# Side-chain changes in a nanobody modelled against a DUF4280 protein

## The starting interface

The starting design is a 112-residue nanobody (VHH) placed against a bacterial DUF4280 domain-containing protein. Nothing here was measured: all structures and outcomes are computational predictions.

Target: MVQLIVHGAKLKCSEGTSPSTLTVVPSVGVGAGEQLLATVMDHQPMVNVAPFGMCRTQANPQVAAATAAAQGVLTPQPCVPVIPAPWSPGTSAVTIQQRNALTANSKCTCAWTGSIEITDAGTEVVVL

Starting design: EVQLVESGGGLVQAGGSLRLSCVASGINVSDHRMAWYRQPPGNERDWVATIFEDITAYADSVKGRFTVSRDNAKNTLYLQMNSLEPEDTATYYCWDNDNLIWGQGTLVTVSS

Predicted starting complex, target first:
């Protein structure tokens, strides 16, 4: 059984200094927050995936440049969560507009190799 | 009450440029994650660009052609669209990611 993920879920990046949150953007106008299911396609930077504070990896060119300017002292830079590929895995047991639902064991990777995980699904709903 | 009002849409020939505006009330655009989406005819809304503080991000299909910006004194979000293609034809929406509020949309038609 895998746990489904809703708007407001909490996220962690292996290279970030802070947790962040997942936002689900409804396809129809919604004026107030509702419990909306996330899909594997909800990986757009700063819309679906909020910044993780500062980025600590020199695989991030901004961190590498700042660290070099500081004579090798690691100098974190603001997180820009660029995520080129969708979350994986998803579940086909539930689809939203033909997109597989996001699950608690889904992960994605930022452009600078940070591993992004779901730490709080925001719901107790599970599927097989 | 939060309101987002888009303007600047219209008919333009391929290769042309348009600047869209989104005037906000009830929020300060400087404090929110703001975005542009577009809905091509018969399709779902697609993400275009996001701005938060001084950080911007763009969909691959618009990188290098579109620029999102804001004027905090006018409480206005902009989308500068250059090198327009017929595939850019859509209704463009302003989105307040923190309040989950859409604007009414402005239609952009790019003719070949």
């Amino acid at each position: 059984m895998v746990q489904l993920i809703v708007h407001g879920a909490k996220l962690k990046c292996s290279e970030g200094t802070s947790p962040s949150t997942l936002t689900v953007v409804p396809s129809v106008g919604v004026g107030a927050g509702e419990q909306l299911l996330a899909t594997v396609m909800d990986h757009q930077p700063m819309v679906n995936v909020a910044p993780f504070g500062m980025c600590r990896t020199q695989a991030n060119p901004q961190v590498a440049a700042a660290t070099a300017a500081a004579q090798g002292v690691l100098t974190p830079q603001p997180c820009v969560p660029v995520i080129p590929a969708p979350w994986s895995p998803g579940t086909s047991a539930v689809t939203i507009q033909q997109r597989n639902a996001l699950t608690a064991n889904s992960k994605c990777t930022c452009a600078w190799t940070g591993s992004i995980e779901i730490t709080d699904a925001g719901t107790e709903v599970v599927v097989l | 009450e939060v309101q987002l009002v888009e303007s600047g849409g219209g008919l333009v020939q391929a290769g042309g440029s348009l600047r869209l505006s989104c005037v906000a009330s009830g929020i300060n655009v400087s404090d929110h994650r703001m975005a542009w989406y577009r809905q091509p005819p018969g399709n779902e809304r697609d993400w275009v660009a996001t701005i938060f503080e001084d950080i911007t991000a763009y969909a691959d299909s618009v990188k290098g052609r579109f620029t999102v910006s804001r004027d905090n004194a006018k409480n206005t979000l902009y989308l500068q669209m250059n090198s327009l293609e017929p595939e850019d034809t859509a209704t463009y929406y302003c989105w307040d990611n923190d309040n989950l509020i859409w604007g009414q949309g402005t239609l952009v038609t790019v003719s070949s």

Numbering is sequential along each chain and follows no antibody scheme. Changes are always in the binder.

The binder sits mainly on target loops. Around target P45, M46 and V47 it places CDR2 residues T50, I55 and A57, while R33 of CDR1 and N97 of CDR3 hydrogen-bond to the backbone. In CDR3, W95 covers target V25 and P26, and L100 meets target H7. Framework residues Y37, W47 and W102 add aromatic contacts, and E44 forms a salt bridge with target R99.

## The CDR2 and CDR3 surfaces

The first design is F52W/A57Y in CDR2, where F52 grazes target M46 and A57 rests against target P45. The predicted outcome is a loss of binding. The complex cannot be placed reliably. Both side chains grow, so crowding is plausible, but neither change can be singled out.

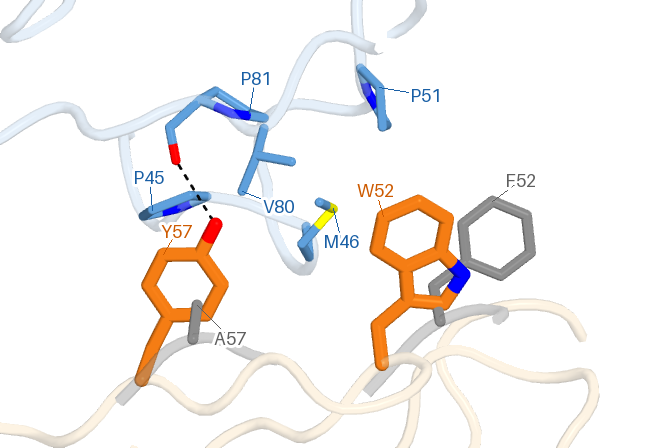
F52W/A57Y near target P45, M46 and P51, with old side chains gray, new ones orange and target residues blue. Throughout, dashed lines are the polar contacts of just the one model drawn; some don't hold up in repeat predictions, and the text doesn't count them.

I55T replaces a CDR2 isoleucine that touches target M46 and V80. Per the model, it probably enhances recognition, and it becomes the running best. Threonine keeps the same partners, so the contacts do not explain the gain; the position may suit some polarity.

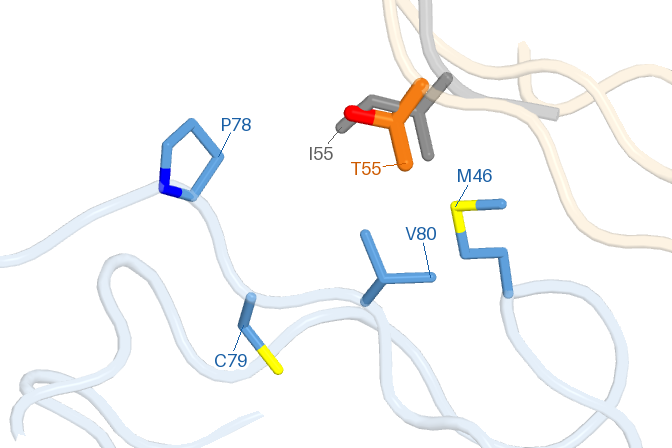
I55T beside target M46 and V80.

W95M exchanges the CDR3 ring covering target V25 and P26. Relative to the running best, it is predicted to make a poorer binder. Methionine only brushes those residues, and binder R33 moves from target M46 to T23 and A50. A flexible chain probably supports this nonpolar patch less well than a broad ring.

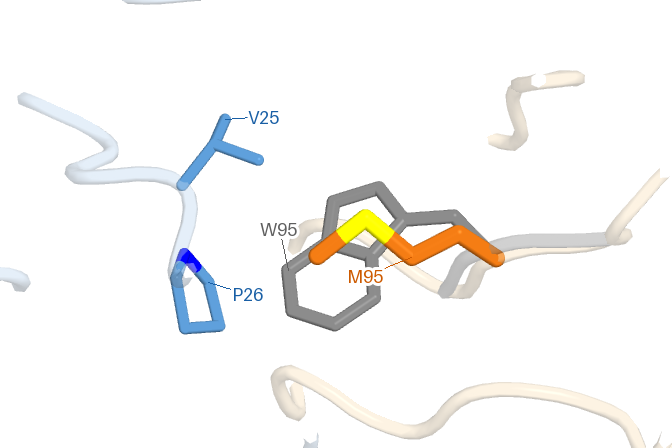
W95M at target V25 and P26, with the old binder laid onto the new pose.

F52Y/L100Y alters the residues that skim target M46 and touch target H7, respectively. The computed verdict is a gain, and both changes are carried forward. Y52 settles against target M46, while Y100 spans target H7, T23 and P26 and hydrogen-bonds to the V24 backbone. Fuller coverage probably helps, though this design cannot divide the credit.

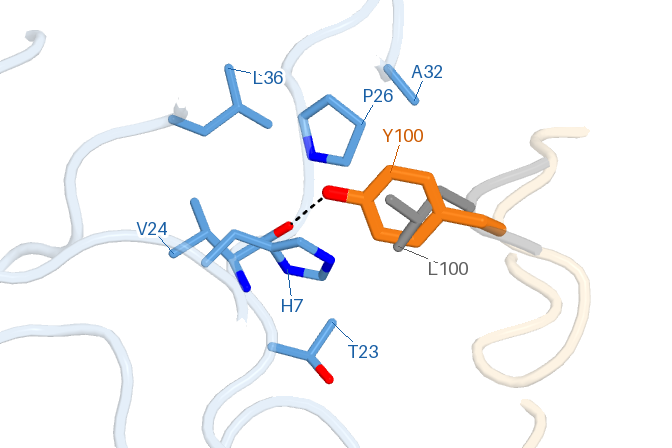
L100Y among target H7, T23, V24 and P26.

## CDR3 between target V47 and H7

N97T removes the asparagine that lies against target V47 and hydrogen-bonds to its backbone. It is predicted to weaken binding. Threonine touches target T23 instead, and its shorter side chain probably cannot make the backbone bond.

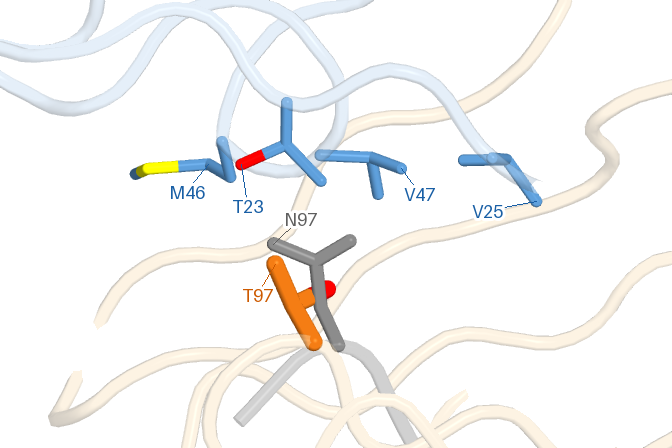
N97T near target T23 and V47.

N97W/Y100K replaces both that link to target V47 and the ring spanning target H7, T23 and P26. The predicted outcome is a large loss of binding, with no dependable arrangement of the complex. Bulk at 97 or a flexible, charged chain at 100 could be responsible.

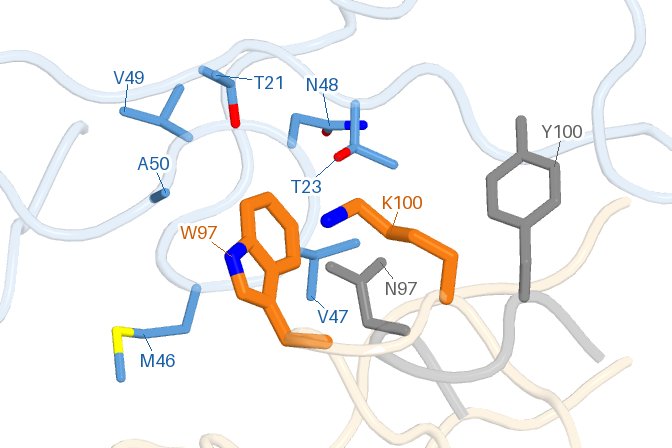
N97W/Y100K near target T23, M46 and V47.

N97Y/Y100H puts new rings at the same contacts with target V47 and H7. Per the model, it probably impairs recognition severely. The binder's placement is uncertain. Histidine is smaller and more polar than tyrosine, but its effect cannot be separated from the loss of N97.

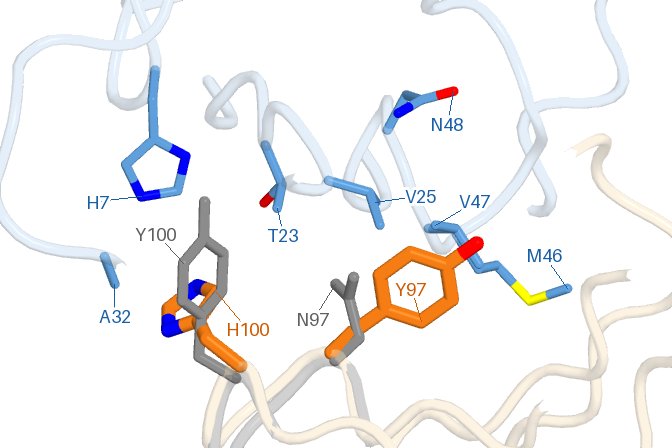
N97Y/Y100H near target H7, T23 and V47, overlaid on the earlier design's pose.

Y100N changes only the tyrosine lying across target H7, T23 and P26. It is predicted to make a much poorer binder than the running best, and no reliable complex emerges. A small amide probably cannot replace the ring's broad nonpolar surface.

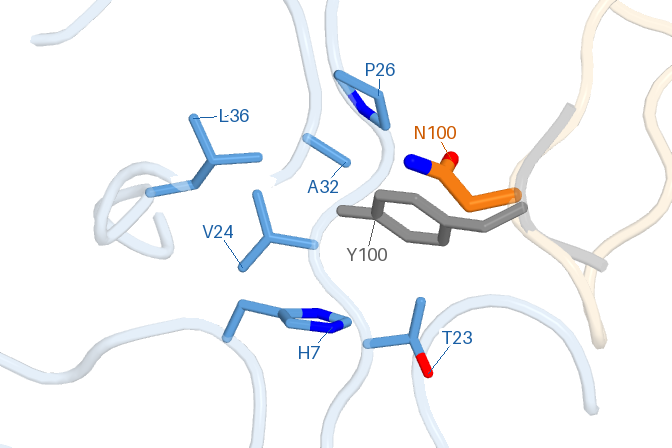
Y100N near target H7, T23 and P26, overlaid on the earlier design's pose.

## The face over target M46 and V25

T50I/W95M alters the CDR2 threonine against target M46 and V47 and the ring over target V25 and P26. The computed verdict is a loss. I50 keeps the same partners, but M95 has no lasting target contact, and binder Y37 leaves target V47. Since W95M is also unfavorable alone, T50I need not be at fault.

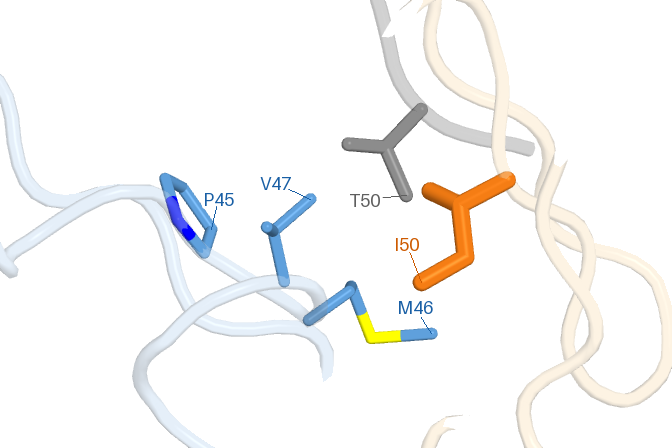
T50I beside target P45, M46 and V47.

R33W replaces the CDR1 arginine that touches target M46 and hydrogen-bonds to its backbone. It is predicted to weaken binding greatly. Tryptophan reaches target M46, V47, V49 and A50, but the binder shifts, and its Y37, E44 and W47 lose contacts with target V47, Q97 and Q44, respectively. The wider local contact apparently does not repay that disruption.

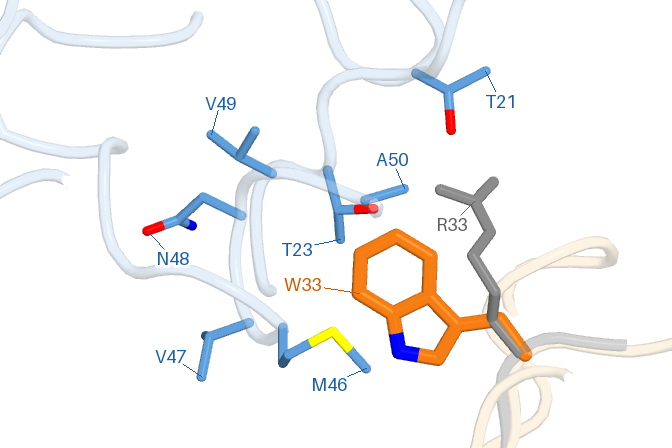
R33W near target M46, V47 and A50, with the old binder laid onto the new pose.

R33K/Y100L changes the arginine at target M46 and returns the tyrosine at target H7 and P26 to leucine. The predicted outcome is a large loss of binding, without a trustworthy placement. Lysine keeps the charge but lacks arginine's flat hydrogen-bonding group, and leucine offers less surface than tyrosine. Either could matter.

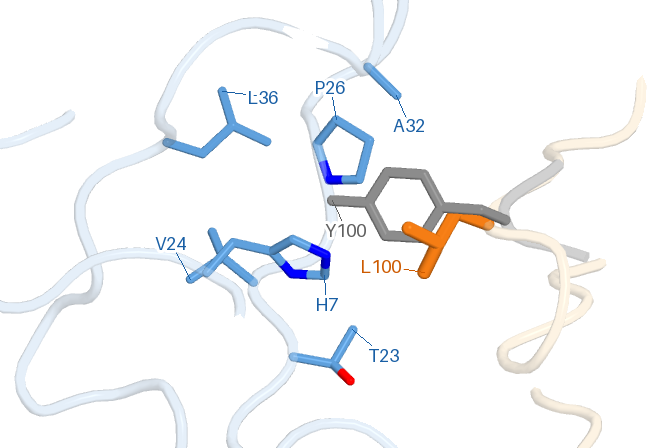
Y100L near target H7, T23 and P26, overlaid on the earlier design's pose.

W95R substitutes arginine for the ring on target V25 and P26. Per the model, it probably impairs recognition sharply. No convincing complex forms. As with methionine, the aromatic face is gone, and a charge against this nonpolar patch probably adds a further cost.

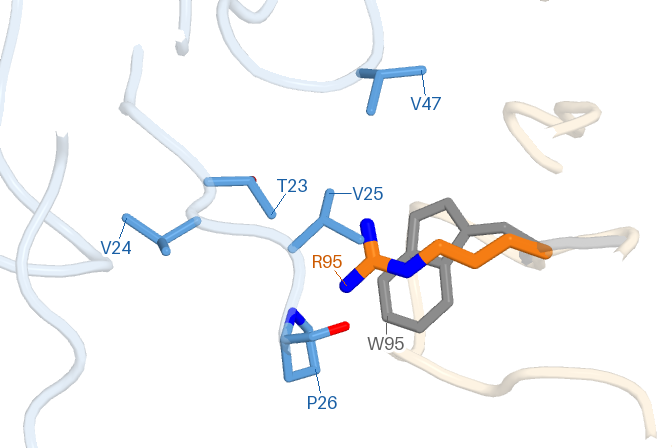
W95R near target V25 and P26, overlaid on the earlier design's pose.

R33L/N97W replaces the residues bonded to the backbone of target M46 and V47. Relative to the running best, it is predicted to make a far poorer binder. Its position is unresolved. Losing both polar anchors is a plausible cause, although their shares are unknown.

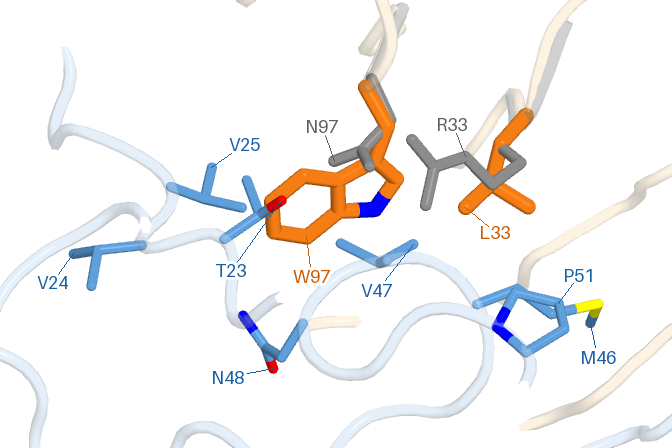
R33L/N97W near target M46 and V47, overlaid on the earlier design's pose.

R33Q puts a neutral amide in place of the arginine at target M46. The computed verdict is a large loss, and the binder cannot be located with confidence. Glutamine can donate hydrogen bonds, so this result and R33W together suggest a need for arginine's particular reach, shape or charge.

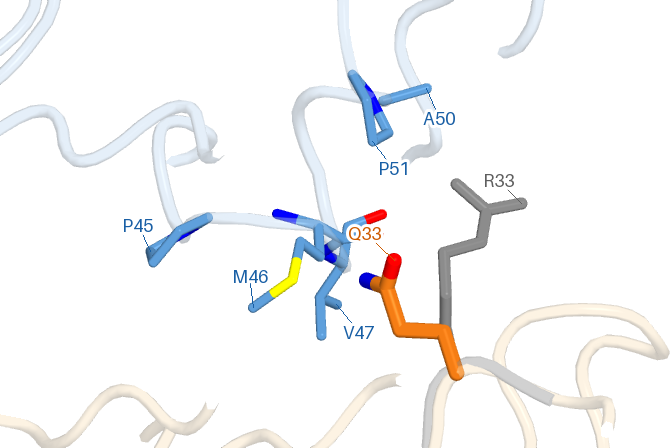
R33Q near target M46 and V47, overlaid on the earlier design's pose.

## CDR2 toward target V80, and CDR3 at target H7

T55R lengthens the residue touching target M46 and V80. It is predicted to strengthen binding and becomes the running best. Arginine keeps both partners, adds target P78 and hydrogen-bonds to the target C79 backbone. Elsewhere, binder T50 and Y100 gain bonds to the target P45 backbone and H7, respectively, while binder W102 loses one to target P26. A long chain with a polar tip seems suited to bridging these loops.

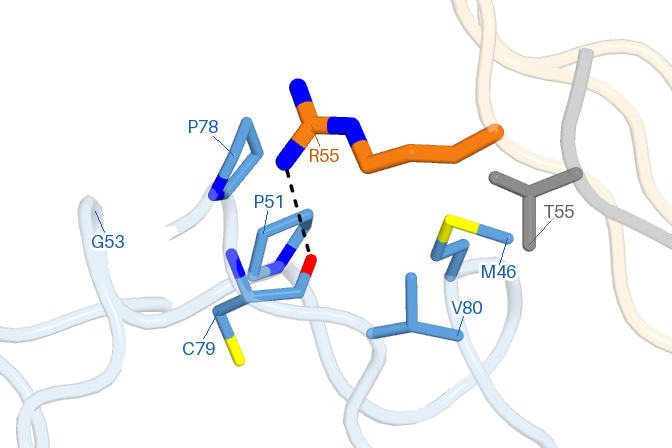
T55R among target M46, P78, C79 and V80.

Y52R/W95I removes the rings against target M46 and P51 and against target V25 and P26. The predicted outcome is a large loss of binding, with no well-defined complex. Other replacements of W95 also fare poorly, so the effect of R52 remains unclear.

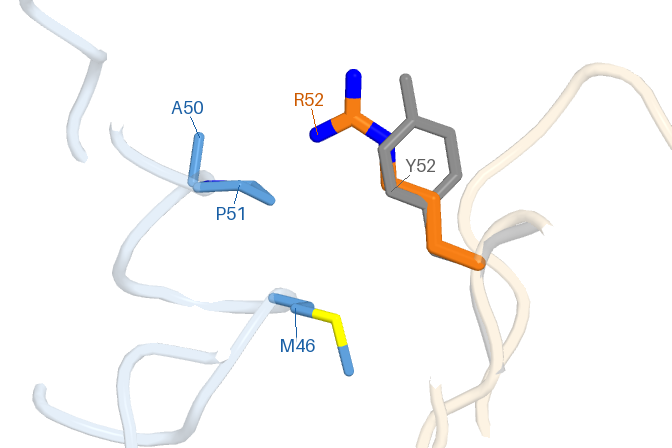
Y52R near target M46 and P51, overlaid on the earlier design's pose.

Y52F deletes the hydroxyl from the ring against target M46 and P51. Per the model, it probably impairs recognition severely, leaving the placement uncertain. The contacts do not explain this: Y52 shows no hydrogen bond to the target, and earlier designs accommodate F52. The hydroxyl may help position the ring in this background.

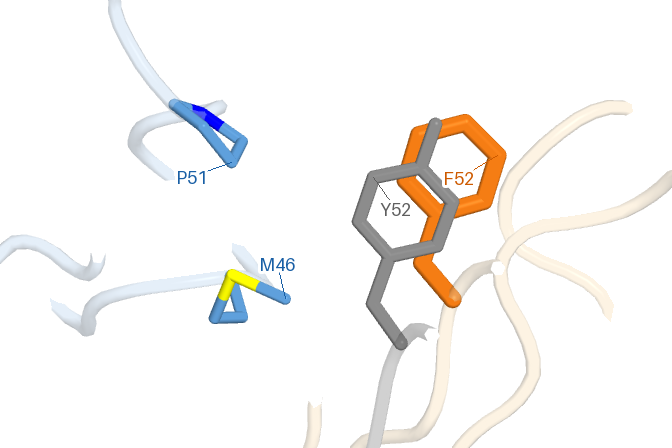
Y52F beside target M46 and P51.

R55I restores isoleucine where arginine touches target M46, P78 and V80 and bonds to the C79 backbone. It is predicted to make a poorer binder than the running best. Isoleucine retains only target M46 and V80, and the bonds that binder T50 and Y100 gained with R55 disappear. This supports a role for both reach and polarity at 55.

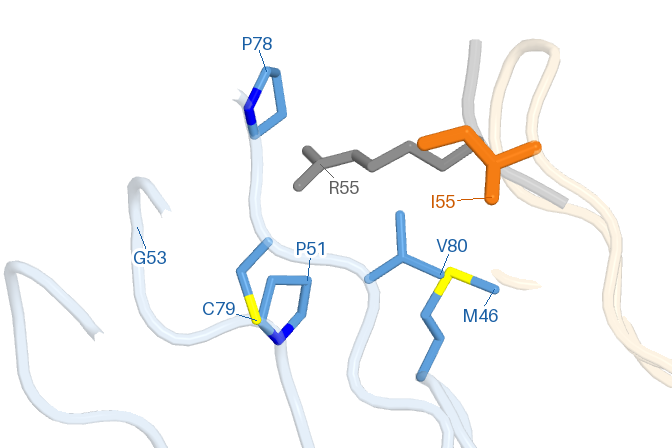
R55I near target M46, P78, C79 and V80.

Y100F removes the hydroxyl from a residue that touches target H7, T23, P26 and L36 and hydrogen-bonds to H7 and the V24 backbone. The computed verdict is a gain, and the change is kept. Phenylalanine gives up those bonds but holds the other contacts and adds target A32, while binder W102 regains its bond to the target P26 backbone. The ring's fit probably matters more here than hydrogen bonding.

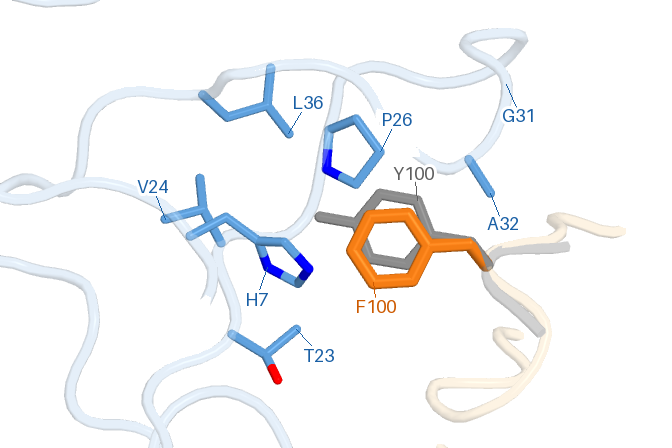
Y100F among target H7, T23, P26, A32 and L36.

## The resulting interface

The best design overall carries F52Y/I55R/L100F relative to the start. It is predicted to bind far better, and its interface is modelled with confidence.

Final design: EVQLVESGGGLVQAGGSLRLSCVASGINVSDHRMAWYRQPPGNERDWVATIYEDRTAYADSVKGRFTVSRDNAKNTLYLQMNSLEPEDTATYYCWDNDNFIWGQGTLVTVSS

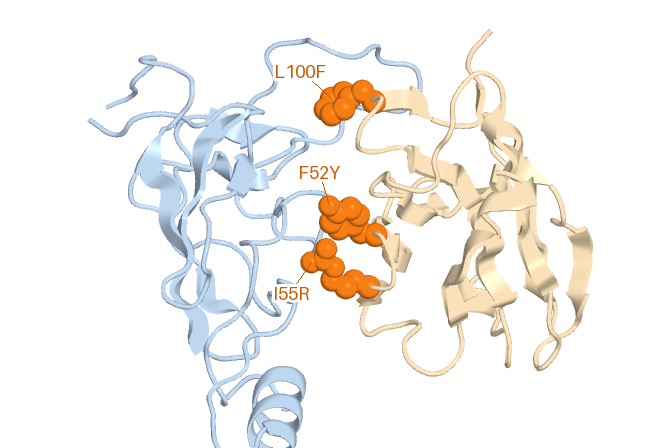
The whole final complex, with the target pale blue, the binder pale orange and side chains that differ from the start as orange spheres.

The predictions favor aromatic cover for the target's largely nonpolar loops: tryptophan at binder position 95 over target V25 and P26, phenylalanine at 100 between target H7, P26 and L36, and tyrosine at 52 against target M46 and P51. They also favor polar side chains that reach the target backbone, namely N97 at target V47 and R55 at target C79. Arginine is preferred at 33, although in the final model it touches target M46 without its earlier hydrogen bond. Binder T50, A57 and the framework contacts complete the interface, but none is varied alone.

The predictions disfavor flexible replacements for W95, a small polar residue at 100, a return to isoleucine at 55, and every tested design that replaces R33 or N97. They also caution against treating tyrosine and phenylalanine as interchangeable, since the hydroxyl is favored at 52 and better omitted at 100.